The target is a saposin B-type domain-containing protein from Aspergillaceae.

Target sequence: MKLTLLTMLSALSVTWAIPFTSGADNVLARRDAECDFCKDVNGRMIQEIGNFRTEEKIVSTLENICSLYKRSEQSKCDNFIEKNANELIHILVEESDPSAACTLLGSCV

Starting minibinder: LKKLATKILVELSRETPQNPEGRELFRQLFREVRRELRKNGRNEKKFKKAAQKIAEKFREQIREVKERQFLQ

Computed backbone of the complex, before any changes:
């Protein structure tokens, strides 16, 4: 059991620290993952909204969409939805492309 | 239950200024409504009362944002 030592880099990393910053790859992978997750959420929302592109349908979908994710990702989904709720209501009334929506949100380039 | 929450959020979304301060307030509003729905989602009367209180607080905060922008 690695305990204290000096190895701060290992001992504290149970929850957060395998991806150590040895290069730029971790940063690029994180941004790609954020973009991909945004597109996944918006894709599911657009599918659920279907032809009913009303504020009521969008809001009700926002309330339910995170239950489609497995438990380990529900917090991530909840944070995403809460951060972007107002913007999503206005964007998804007209936008049908998850990539475009995510570019407008700033999650993708 | 969820229909009431949805209706409130839609109304308040329309009242939200499209600037960073308004979006942050709506984010807090959305979080509070979701929390209240989990807490009182089976008691429509309690949820409605709590949601109206949350909405009143939000409208007050929005008024303050608009007054600050006016600098008066």
């Amino acid at each position: 059991m690695k305990l204290t030592l000096l190895t701060m880099l290992s001992a504290l990393s149970v929850t957060w620290a395998i991806p150590f910053t040895s290069g730029a790859d971790n940063v690029l992978a994180r941004r790609d993952a954020e973009c991909d997750f945004c597109k996944d959420v918006n894709g599911r929302m657009i599918q659920e909204i279907g032809n009913f592109r009303t504020e009521e349908k969008i809001v009700s979908t926002l309330e339910n969409i995170c239950s489609l994710y497995k438990r380990s990702e529900q917090s991530k989904c909840d944070n995403f939805i809460e951060k972007n709720a107002n913007e999503l209501i206005h964007i998804l009334v007209e936008e049908s492309d998850p990539s475009a929506a995510c570019t407008l949100l700033g999650s993708c380039v | 239950l969820k229909k009431l929450a949805t209706k409130i959020l839609v109304e308040l979304s329309r009242e939200t200024p499209q600037n960073p301060e308004g979006r942050e307030l709506f984010r807090q509003l959305f979080r509070e409504v979701r929390r209240e729905l989990r807490k009182n989602g089976r008691n429509e009367k309690k949820f409605k009362k709590a949601a109206q209180k949350i909405a009143e607080k939000f409208r007050e905060q929005i008024r303050e944002v608009k007054e600050r922008q006016f600098l008066q």

All structures and binding changes described here are computational predictions, not laboratory measurements.

## Step 1: position 30

F30->E is expected to weaken the complex greatly. In the starting design, binder F30, on helix 2, rests against target I81, E82 and A85; the variant cannot be placed reliably. Glutamate probably fails by bringing negative charge to a partly nonpolar patch beside E82. F30 stays.

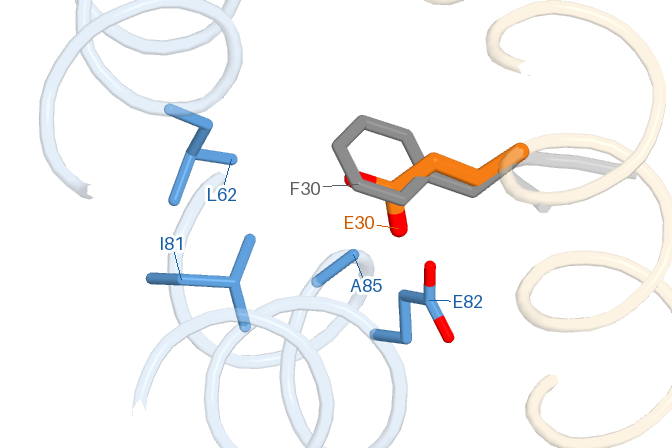
F30->E overlaid on the earlier pose near target L62, I81, E82 and A85, with the old side chain gray, the new orange and target residues blue. Only one of the repeated predictions is pictured each time, with dashes for its possible hydrogen bonds; the discussion ignores those that don't recur across predictions.

## Step 2: positions 14, 23 and 26

According to the structural model, R14->Y, R23->L and F26->L together sharply decrease binding. Binder R14, on helix 1, and R23, on helix 2, form salt bridges with target E55 and E87 respectively, while binder F26 lies against target A85, N86 and I89. The variant's pose is uncertain, no single replacement can be blamed, and none is kept.

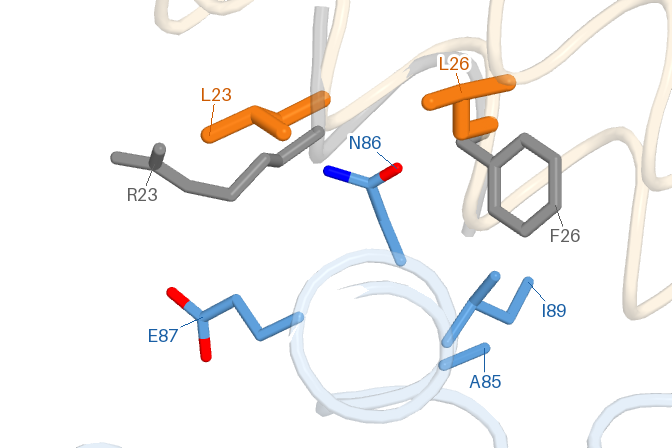
F26->L and R23->L near target A85, N86, E87 and I89.

## Step 3: positions 14, 26 and 27

The R14->I, F26->L, R27->Q variant should bind far less tightly than the current lead and is dropped. No dependable pose emerges. Binder R27 originally contacts target E82 and K83. As in step 2, both the charge at 14 and the ring at 26 are removed, making them plausible but unseparated causes.

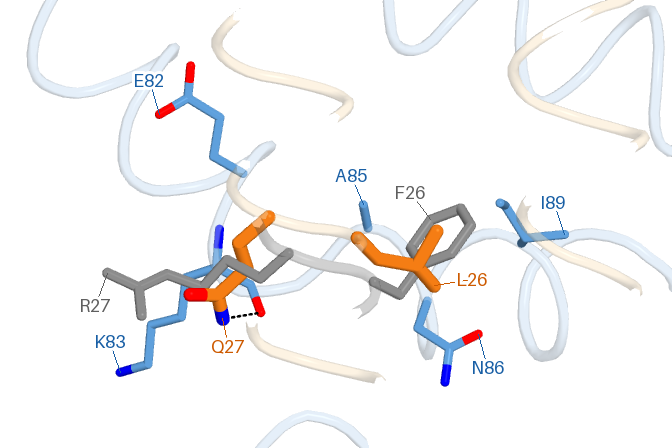
F26->L and R27->Q near target E82, K83, A85, N86 and I89.

## Step 4: position 9

L9->V is expected to leave the complex essentially unchanged. Both side chains meet target V59 from helix 1, so a smaller hydrophobic group apparently suffices. The current lead retains L9.

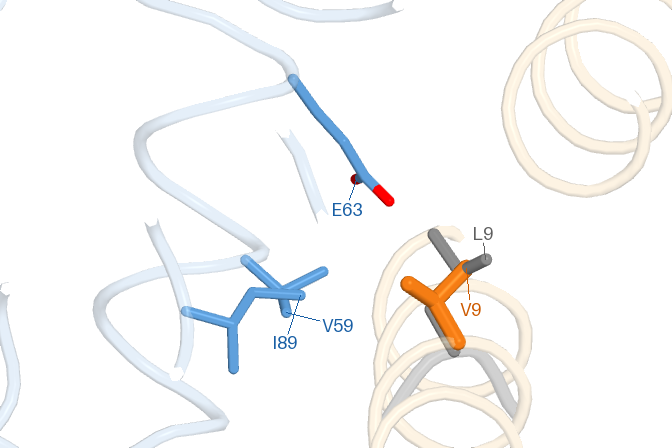
L9->V near target V59, E63 and I89.

## Step 5: position 14

In the model, R14->Y alone decreases binding. Tyrosine still touches target E55, but a hydrogen bond replaces the salt bridge. Although binder Q18 gains a hydrogen bond to target N86, this evidently does not compensate, suggesting that E55 prefers a charged partner. R14 stays.

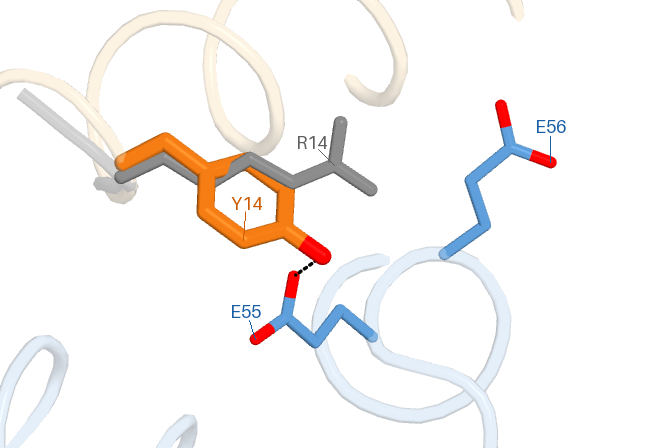
R14->Y near target E55 and E56.

## Step 6: positions 5, 9 and 14

The A5->V, L9->K, R14->S variant should bind much less tightly than the current lead and is discarded. Binder A5 only grazes target E63. The other replacements put a charge beside hydrophobic target V59 and remove the arginine facing target E55. Either could be costly, but the variant's placement is too uncertain to tell.

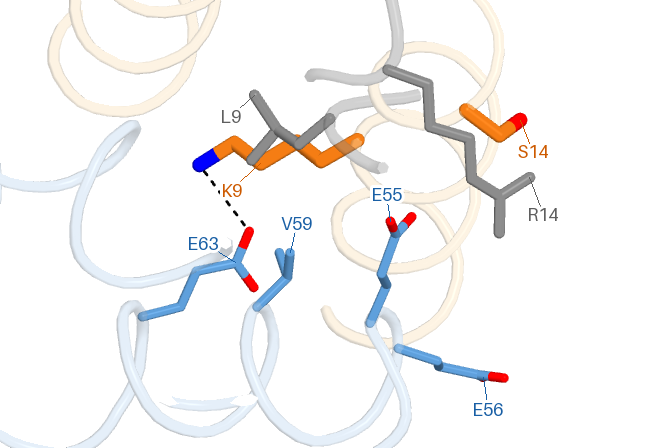
L9->K and R14->S near target E55, E56, V59 and E63.

## Step 7: positions 6, 18 and 34

T6->V, Q18->P and R34->L together are expected to weaken the complex and are not adopted. The new side chains cannot reproduce the hydrogen bonds from binder T6 to target E63 and loop residue Q18 to target H90, or the salt bridges from binder R34 to target D78 and E82. Without a trustworthy pose, their contributions remain unresolved.

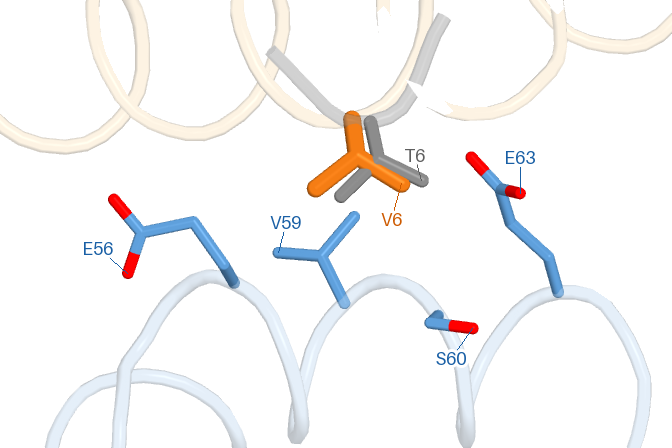
T6->V near target E56, V59, S60 and E63.

## Step 8: position 31

According to the model, R31->Y leaves binding about the same. Tyrosine preserves the contact from helix 2 to target E82 but loses the salt bridge, perhaps tolerably because binder R34 also pairs with E82. R31 is retained.

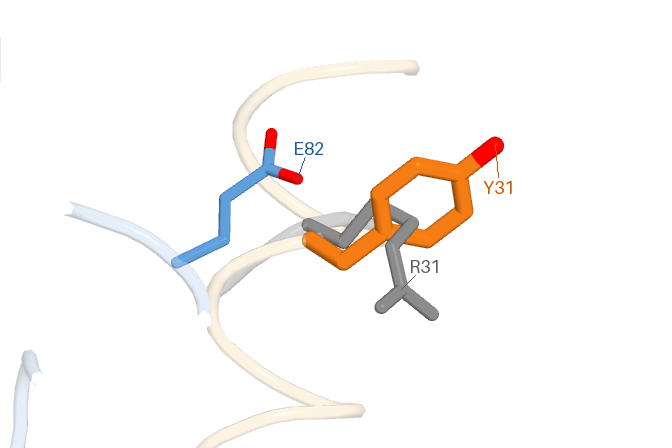
R31->Y beside target E82.

## Step 9: position 23

The R23->L variant should bind about as well as the current lead, which stands. Leucine gives up the salt bridge to target E87 and leans on target N86. Binder Q18 moves its hydrogen bond from target H90 to N86, and binder T6 reaches target S60. Charge at 23 thus seems dispensable, pointing to the other replacements in step 2.

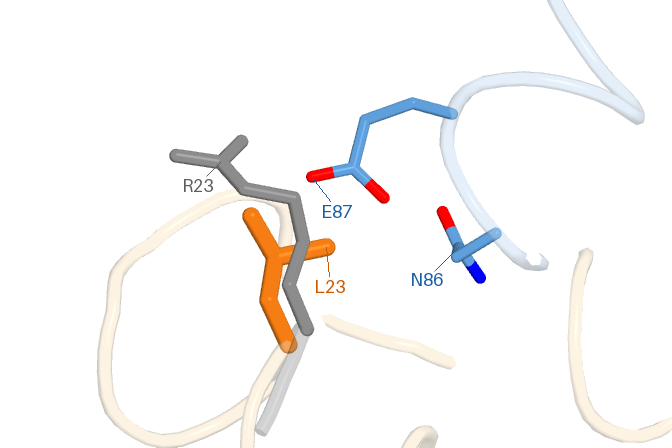
R23->L near target N86 and E87.

## Step 10: position 10

V10->L is expected to weaken the complex. Binder V10, on helix 1, fits against target E55, E56 and V59. The longer leucine may crowd this site, although the variant has no reliable pose to confirm it. V10 stays.

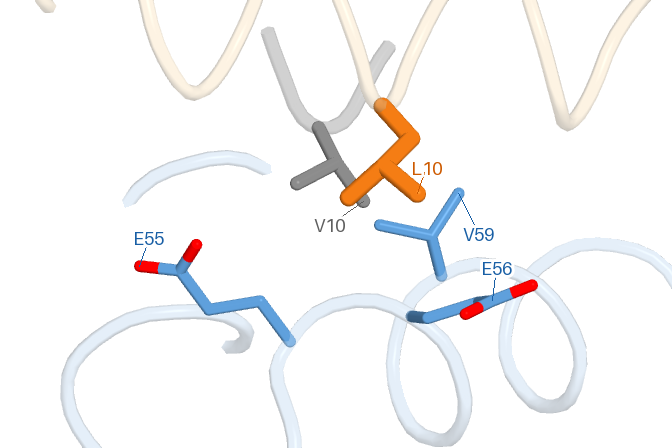
V10->L near target E55, E56 and V59.

## Step 11: position 13

In the model, S13->M decreases binding. Methionine reaches from helix 1 to target E55 and I89 but forfeits serine's hydrogen bond to target N86, and binder R23 loses its packing against target E87. The added bulk may disturb the neighbouring fit, and S13 remains.

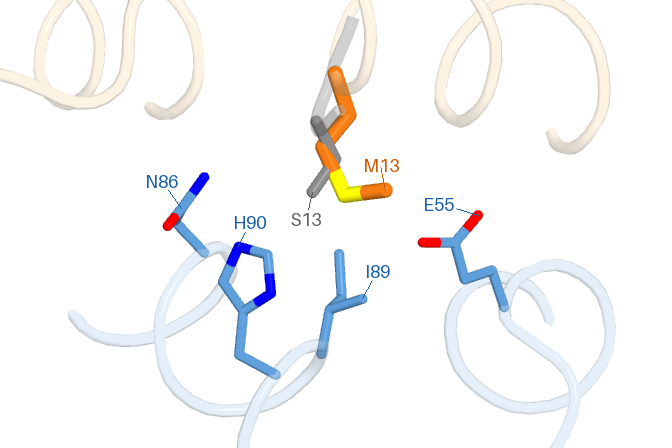
S13->M near target E55, N86, I89 and H90.

## Step 12: position 23 again

The R23->N variant should bind more tightly and becomes the current lead. Asparagine loses the salt bridge but still touches target E87 and adds a hydrogen bond to target N86. Since leucine merely matched arginine, the gain plausibly comes from a short polar group suited to N86.

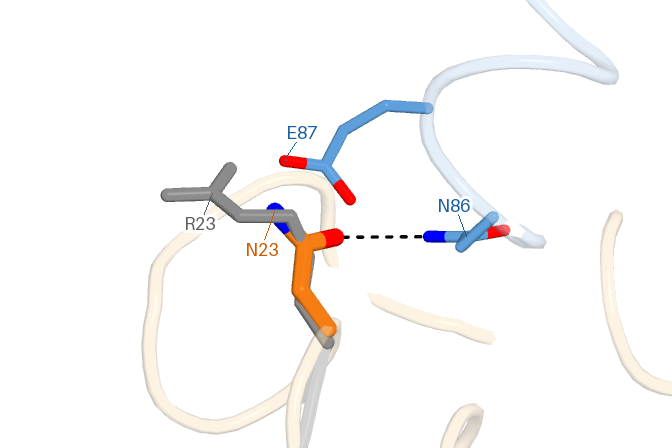
R23->N near target N86 and E87.

## Step 13: position 18

Q18->R is expected to strengthen the complex and is carried forward. This binder loop residue loses its hydrogen bond to target H90 but stays against that ring, while adding packing and a salt bridge with target E87. The acid apparently benefits from regaining a positive partner, now supplied from the loop.

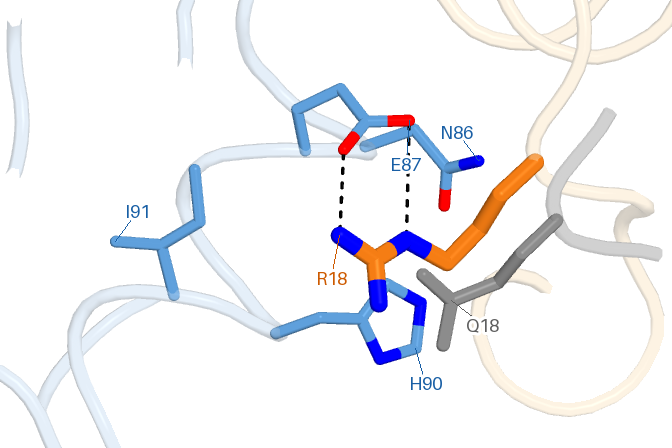
Q18->R near target N86, E87, H90 and I91.

## Step 14: positions 6 and 10

According to the model, T6->H with V10->Y decreases binding, so neither is kept. Histidine contacts target V59, S60 and E63 without threonine's hydrogen bond to E63; tyrosine touches target E55 and E56 but leaves V59. Binder S13 gains a backbone hydrogen bond to target H90, while binder F30 loses contact with E63. Excess bulk at 10 would agree with step 10, though it is not isolated here.

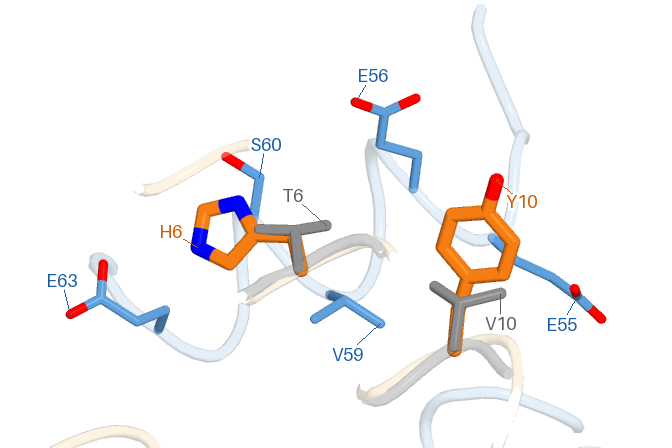
T6->H and V10->Y near target E55, E56, V59, S60 and E63.

## Step 15: positions 6 and 25

The T6->I, L25->V variant should bind more tightly and becomes the current lead. Isoleucine keeps contact with target E56 and V59 and adds S60, sacrificing the hydrogen bond to target E63. Binder S13 trades its bond to target N86 for a backbone hydrogen bond to H90, and binder P17 forms one to N86. Better packing is plausible, but position 25, despite lacking persistent target contact, may contribute indirectly.

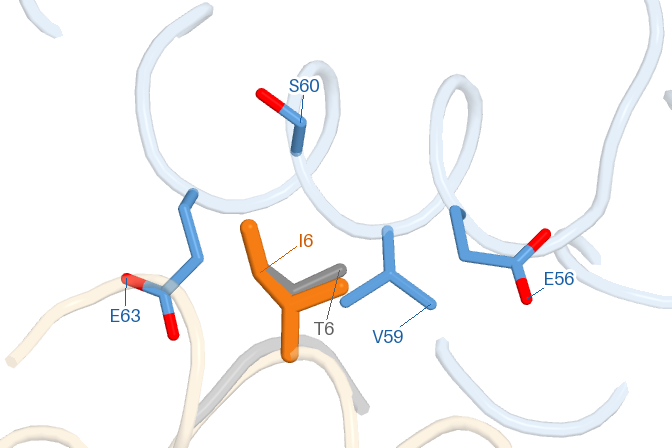
T6->I near target E56, V59, S60 and E63.

## Step 16: positions 23, 26 and 34

N23->G, F26->Y and R34->Y together are expected to weaken the complex severely and are rejected. Glycine removes the amide bonded to target N86 and E87, Y26 adds a hydroxyl near target A85 and I89, and Y34 cannot form salt bridges with target E63, D78 and E82. Any could matter, and the pose is unresolved.

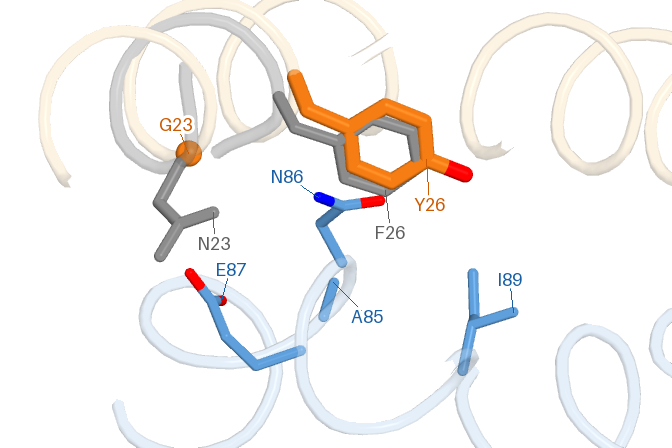
F26->Y and N23->G near target A85, N86, E87 and I89.

## Step 17: position 7

In the model, K7->A greatly decreases binding, so K7 stays. Neither side chain on helix 1 contacts the target consistently, and direct contacts do not explain the result. Elsewhere, binder S13 and P17 lose their backbone hydrogen bonds, S13 returns to target N86, and binder R18 loses packing against target E87. Lysine may help through long-range attraction to the acidic surface.

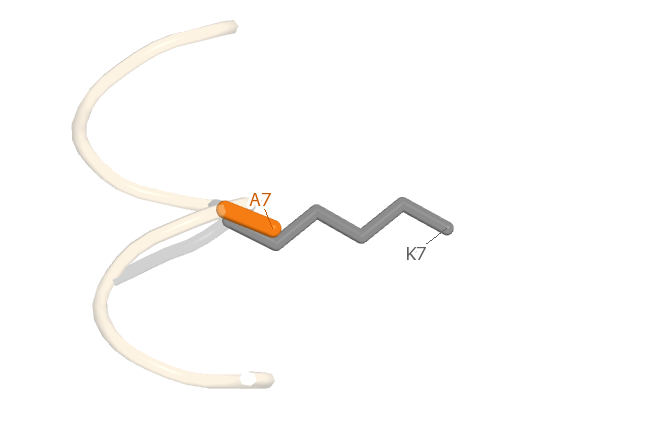
K7->A, with no target residue close enough to draw.

## Step 18: positions 27, 37 and 41

The R27->A, L37->Q, G41->A variant should bind more tightly and becomes the current lead. Alanine at 27 largely withdraws from target E82 and K83, possibly easing repulsion with that lysine. Glutamine at 37, on helix 2, turns a marginal contact with target E63 into a hydrogen bond. Loop position 41 has no lasting target contact in either form. Credit cannot be divided among them.

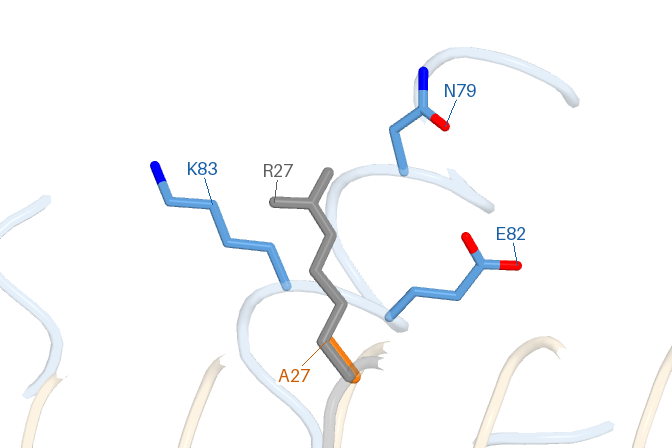
R27->A near target N79, E82 and K83.

## What the target favors

The best design carries T6->I, Q18->R, R23->N, L25->V, R27->A, L37->Q and G41->A, and is predicted to bind far better than the start, with a confidently modelled interface.

Final sequence: LKKLAIKILVELSRETPRNPEGNEVFAQLFREVRREQRKNARNEKKFKKAAQKIAEKFREQIREVKERQFLQ

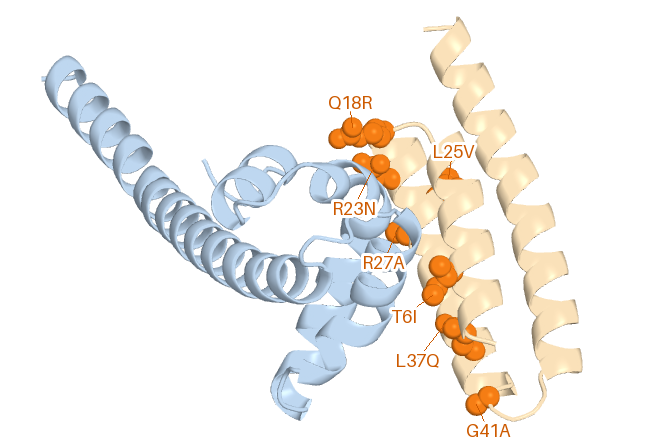
The final complex, with the target pale blue, the binder pale orange and side chains differing from the start as orange spheres.

The predictions favor a hydrophobic core bordered by positive and polar groups. Binder I6, L9 and V10 cover target V59, with valine also tolerated at 9. Binder F26 and F30 cover the patch around target I81, A85 and I89, although F26 was only replaced alongside other residues.

At the margins, the model favors binder R14 against target E55, R18 against target E87, and a short amide at 23 for target N86 and E87. Binder R34 pairs with target D78 and E82, and Q37 with target E63, though neither was tested alone. Charge at 23 and 31 appears optional.

The predictions argue against an acid at binder position 30, larger side chains at 10 or 13, and removing the positive charge at 14 or 7, even though K7 makes no steady contact with the target.